# Mutating a minibinder against the ChsH2 rubredoxin-like zinc ribbon domain-containing protein

Target sequence: MTPDLTTLQPLRPTLYRLAADGRSLDFLFAQCPQCRQLSFPANAPGCMHCGHAIDASAQVAKPGGGTLLEYVTLHVPMVPGLSAPSIAGDIRIAEQVVEEGVIGVADESLLAPGMALRAVAVPLPSGEHYGCHFVPADAQGAAA

Starting binder sequence: MKEITDEVVAEARRQLEAAGFEFDAETVREWLEYFFPPSEGSSSRLLIRLLVEYFAGEDFRLQR

A model of the two together, with the target as the first chain:
Amino acid sequence: MTPDLTTLQPLRPTLYRLAADGRSLDFLFAQCPQCRQLSFPANAPGCMHCGHAIDASAQVAKPGGGTLLEYVTLHVPMVPGLSAPSIAGDIRIAEQVVEEGVIGVADESLLAPGMALRAVAVPLPSGEHYGCHFVPADAQGAAA
Amino acid sequence: MKEITDEVVAEARRQLEAAGFEFDAETVREWLEYFFPPSEGSSSRLLIRLLVEYFAGEDFRLQR
């Protein structure tokens, strides 16, 4: 039985929230008033690129996702709460923002560098939170 | 990356040392080979960073 994600809370509410479709995630960025680039997370005191101060009024929500840069299968539970095996990668989530994330596919053969990904909410074992996984942007069977 | 080279091991060792962990090269190679099987989509940067994060007790930002 898949829980209703709208009844759960984000594990990291300062980083992402459930999108209007009830399945995808929006990521929370700040747009720097000086260099105009997006910073992540939005609640950091300054721009990650130029150091200019950032306040809460600069927050911008964008659909979560991005471009897969690199990935590896983890054969051990290297991160608390992340089971093994799992696939981790670097994802460019904004023009100059790269984040590490979990890729929700069964096998690296489904991935390629440069691939488009989208962020989706996944229910966590607590039954009270959802987390973030990245999946191929067209994972609903439209894959080539 | 298909193979863990001496160059990758040496760089991993340097980054672990910078993070306060002194391991000999053979031990570092064994951890890299154990945790990260050969992969077509990875580079040594990702493998090394994940190993350093593991020993430093740091989680992925999106996962913690």

All structures here are computer models, and the binding outcomes are predicted from them rather than measured.

## Round 1: L to W at position 46, L to Y at 47, F to V at 60

In the binder's third helix, L46 lies against target E70, Y71 and V72, and L47 against V72. Binder loop residue F60 contacts target A88 and E100 through V102. The mutations are expected to reduce affinity, so the starting design stays. No reliable complex emerges. Bulky rings may crowd the target's strand, but no mutation is tested alone.

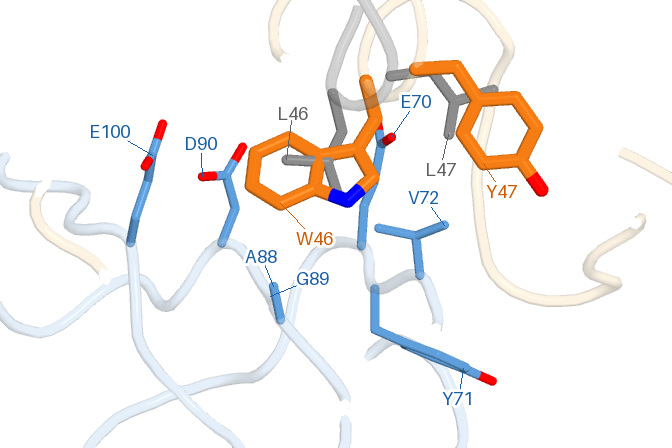
Positions 46 and 47 near target E70, Y71 and V72, with old side chains gray, new ones orange and target residues blue. Here and below, any dashes link polar atoms that lie close in one sampled model; the text counts only contacts that most of the models share.

## Round 2: Q to F at position 63

Q63, in the binder's tail, touches only target V102. Predicted binding is stronger, and F63 is kept. Its ring reaches target V79, L82, A88, E100, G101 and V102, taking over several contacts from binder F60. This largely nonpolar patch probably suits a ring better than an amide.

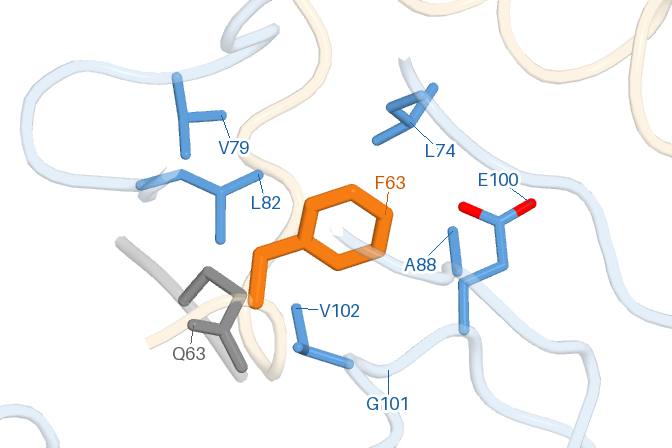
Q to F at position 63, with target V79, L82, A88 and V102.

## Round 3: F to D at position 63

Binder F63 covers the patch around target V79 and V102. Aspartate is predicted to diminish binding, so F63 stays. D63 leaves the patch and makes only a backbone hydrogen bond to target R12, likely because a charge is costly to bury.

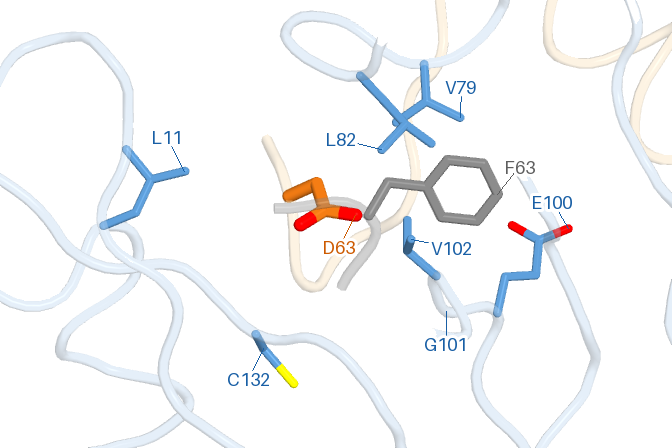
F to D at position 63, with target V79, L82 and V102.

## Round 4: E to F at position 40, R to Q at 45, L to G at 50

Binder loop residue E40 grazes target E108. In the third helix, R45 forms a salt bridge with target E70, and L50 rests on target M78. Predicted binding is far weaker, and the set is dropped. The model finds no dependable placement. Removing both a charge pair and a hydrophobic contact may be responsible.

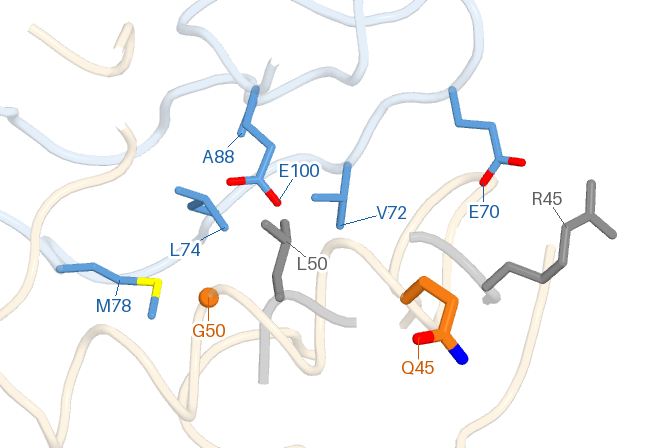
L to G at position 50 and R to Q at 45, with target E70 and M78.

## Round 5: R to M at position 61

Binder R61 touches target L15, pairs with E99 and hydrogen-bonds through its backbone to R12. Expected affinity is about the same, and R61 stays. The tail shifts: M61 takes the patch around target V102, while binder F63 moves to target Y16, F27 and F40. The new packing may simply offset the old.

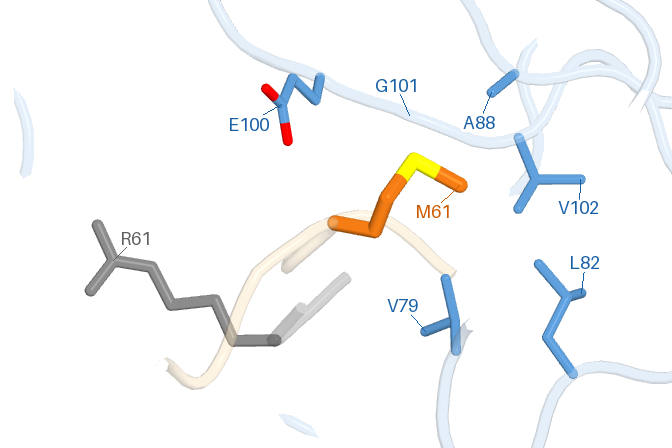
R to M at position 61 near target V79, A88 and V102, with the old binder laid onto the new pose.

## Round 6: S to H at position 39, S to E at 42, L to K at 50

Binder loop residues S39 and S42 hydrogen-bond to target E108, and S42 also touches V72. Binder L50 contacts target M78. The trio is expected to reduce affinity sharply and is discarded. No trustworthy complex results. A glutamate near target E108 and a lysine beside M78 are both plausible causes.

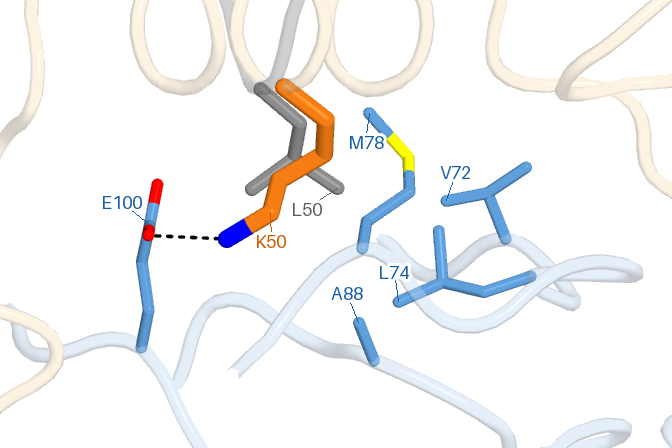
L to K at position 50, with target V72, L74 and M78.

## Round 7: F to Y at position 35, E to I at 53, R to L at 64

F35, in the binder's second helix, contacts target V76 and M78 and makes a backbone hydrogen bond with H75. Binder E53 sits near the like-charged target E100. Binder R64 touches target L11, V79 and G81 and hydrogen-bonds with Y16, P80 and C132.

Predicted binding is essentially unchanged, and none is kept. I53 removes the like charge and reaches target M78, but Y35 loses M78, and L64 loses the P80 and C132 bonds. Gains and losses may cancel.

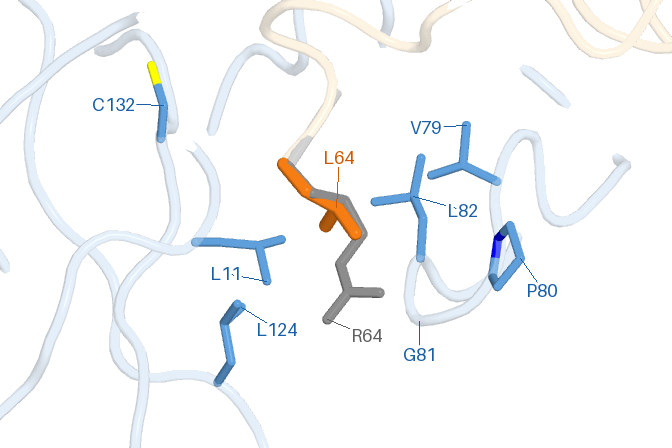
R to L at position 64, with target L11, V79, P80 and C132.

## Round 8: L to A at position 47

Binder L47 now only brushes target V72. Alanine is expected to enhance affinity and joins the best design so far. It too merely brushes V72, so the contacts do not explain the gain.

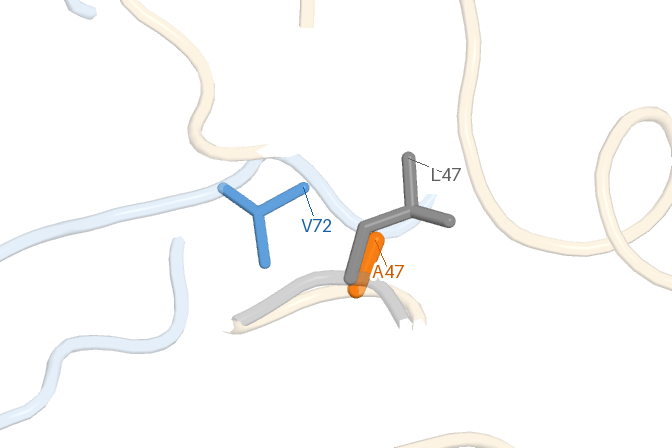
L to A at position 47, beside target V72.

## Round 9: F to L at position 35, E to Q at 53, F to Q at 63

Binder F35 rests on target V76 and M78, binder E53 faces target E100, and binder F63 covers the V102 patch. Predicted binding weakens, and all are dropped. Q53 gains a hydrogen bond to target E100, but L35 loses V76, and Q63 contacts only V79 and P80. Losing the ring at 63 probably contributes, as round 2 suggests.

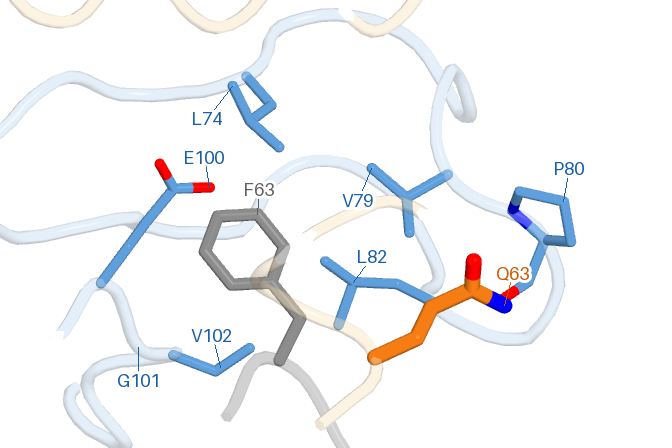
F to Q at position 63, with target V79, P80 and V102.

## Round 10: L to G at position 62

In the binder's tail, L62 nestles among target L15, Y16, F27, F40, E99 and F134. Glycine is predicted to diminish binding, so L62 stays. G62 makes only glancing contacts, and binder F63 shifts toward target Y16 and F27. This aromatic-rich pocket seems to need a hydrophobic anchor.

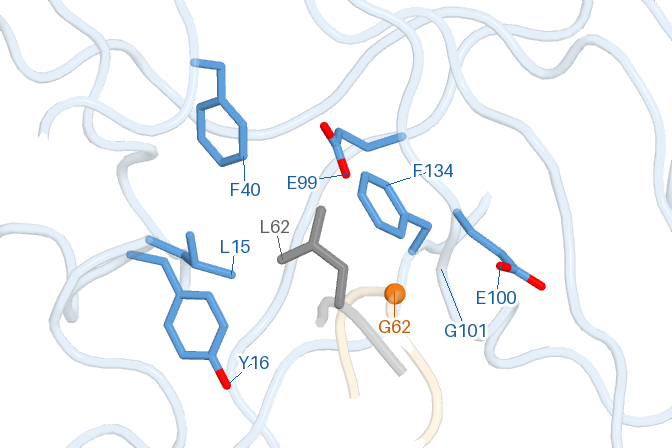
L to G at position 62, with target L15, Y16, F40 and F134.

## Round 11: S to G at position 42, R to K at 49, F to L at 60

Binder S42 touches target V72 and hydrogen-bonds to T73 and E108. Binder R49, in the third helix, forms salt bridges with target D90 and E100, while binder F60 contacts target V79.

Predicted binding is stronger, and all three carry forward. K49 preserves the salt bridges, L60 adds target M78, and G42 makes only light contact. Better packing or a freer loop could help, but no single mutation can take the credit.

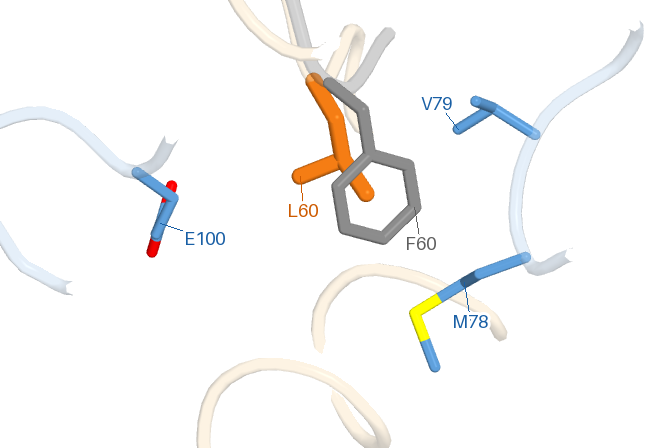
F to L at position 60, with target M78 and V79.

## Round 12: G to S at position 41

Binder loop residue G41 hydrogen-bonds to target E108 through its backbone. Serine is predicted to boost binding and is kept. S41 bonds to E108 and lies against target Y71, while the backbone of binder G42 also bonds to E108. A small hydroxyl-bearing side chain probably helps secure the loop around this carboxylate.

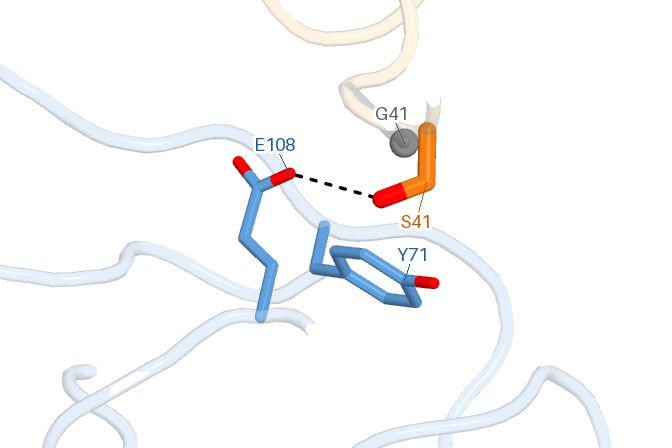
G to S at position 41, with target Y71 and E108.

## Round 13: E to P at position 53

Binder E53 still sits close to negatively charged target E100. Proline is expected to reduce affinity, so E53 remains. P53 has no lasting target contact, and binder F35 and L60 lose target L74 and V79, respectively. Proline likely disturbs the third helix, outweighing any relief of repulsion.

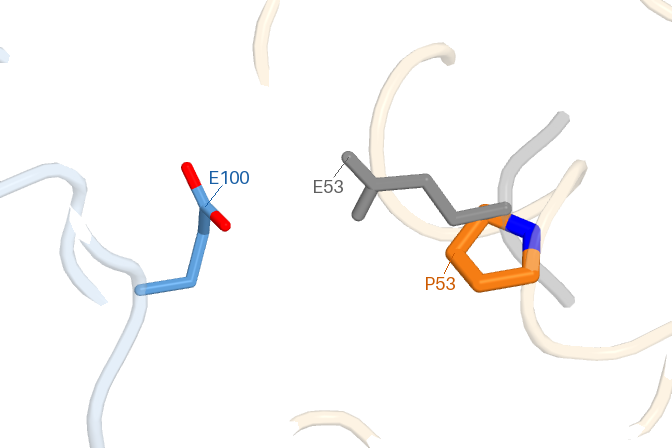
E to P at position 53, near target E100.

## Round 14: L to A at position 46

Binder L46 spans target E70, Y71, V72, G89 and D90. With alanine, predicted binding is weaker, and L46 stays. A46 reaches only V72, and the salt bridges from binder R45 to target D90 and binder K49 to target E100 disappear. Leucine probably seats the helix so these charges can pair.

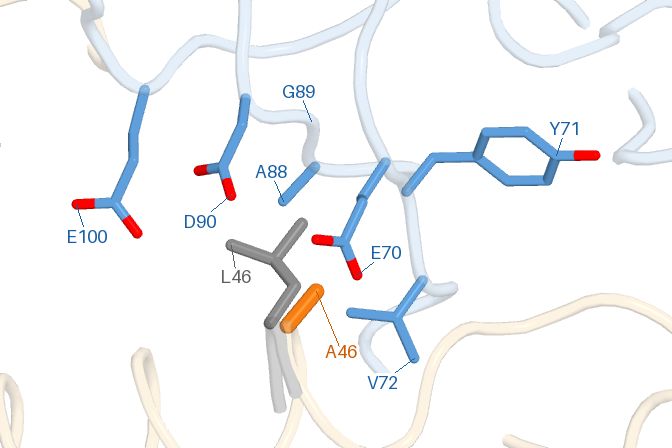
L to A at position 46, with target E70, Y71, V72 and D90.

## Round 15: L to V at position 50

Binder L50 contacts target M78 and E100. Valine is predicted to diminish binding and is not kept. V50 retains M78 but loses E100, suggesting it is too short. Valine also tends to favor helices less than leucine does.

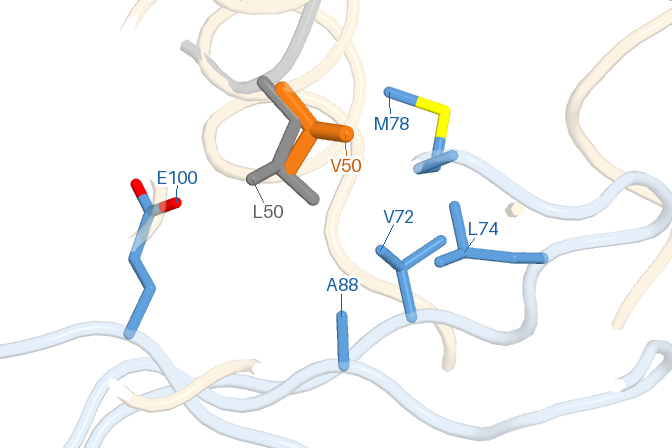
L to V at position 50, with target M78 and E100.

## Round 16: L to V at position 46, A to L at 47, L to S at 62

Binder L46 spans the strands around target V72 and D90, binder A47 skims target V72, and binder L62 fills the aromatic pocket. Predicted binding is much weaker, and the set is dropped. V46 retains only target E70 and V72, L47 meets V72, and S62 trades the pocket for a hydrogen bond to target E99. Earlier single mutations suggest that each may contribute.

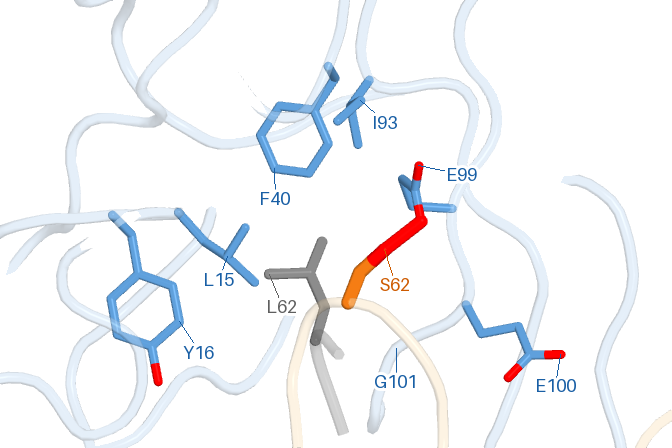
L to S at position 62, with target L15, Y16, F40 and E99.

## The final design

The best design overall comes from round 12 and carries S41, G42, A47, K49, L60 and F63. Its modeled interface is confident, and its predicted binding is far stronger than the starting design's.

Final binder sequence: MKEITDEVVAEARRQLEAAGFEFDAETVREWLEYFFPPSESGSSRLAIKLLVEYFAGEDLRLFR

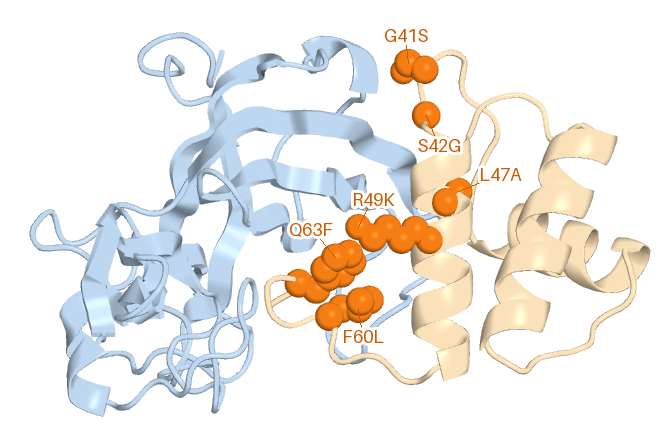
The final complex, with the target pale blue, the binder pale orange and side chains that differ from the start as orange spheres.

## What this target wants from a binder

The predictions favor two hydrophobic anchors in the binder's tail: leucine at 62 in the pocket of target Y16, F27, F40 and F134, and phenylalanine at 63 against target V79, L82, A88 and V102.

In the third helix, they favor leucine at 46 against target V72, leucine at 50 against target M78, and a small alanine at 47. Positive side chains at binder 45 and 49 complement target E70, D90 and E100, though neither is tested alone.

Serine at binder 41 suits target E108, which binder S39 and G42 also hydrogen-bond in the final model. Binder Y34 through P37 cover the target stretch from V72 to M78, but their individual importance is untested.

The predictions argue against shortening the leucines at binder 46, 50 or 62, placing a polar or acidic side chain at 63, and putting proline into the helix at 53.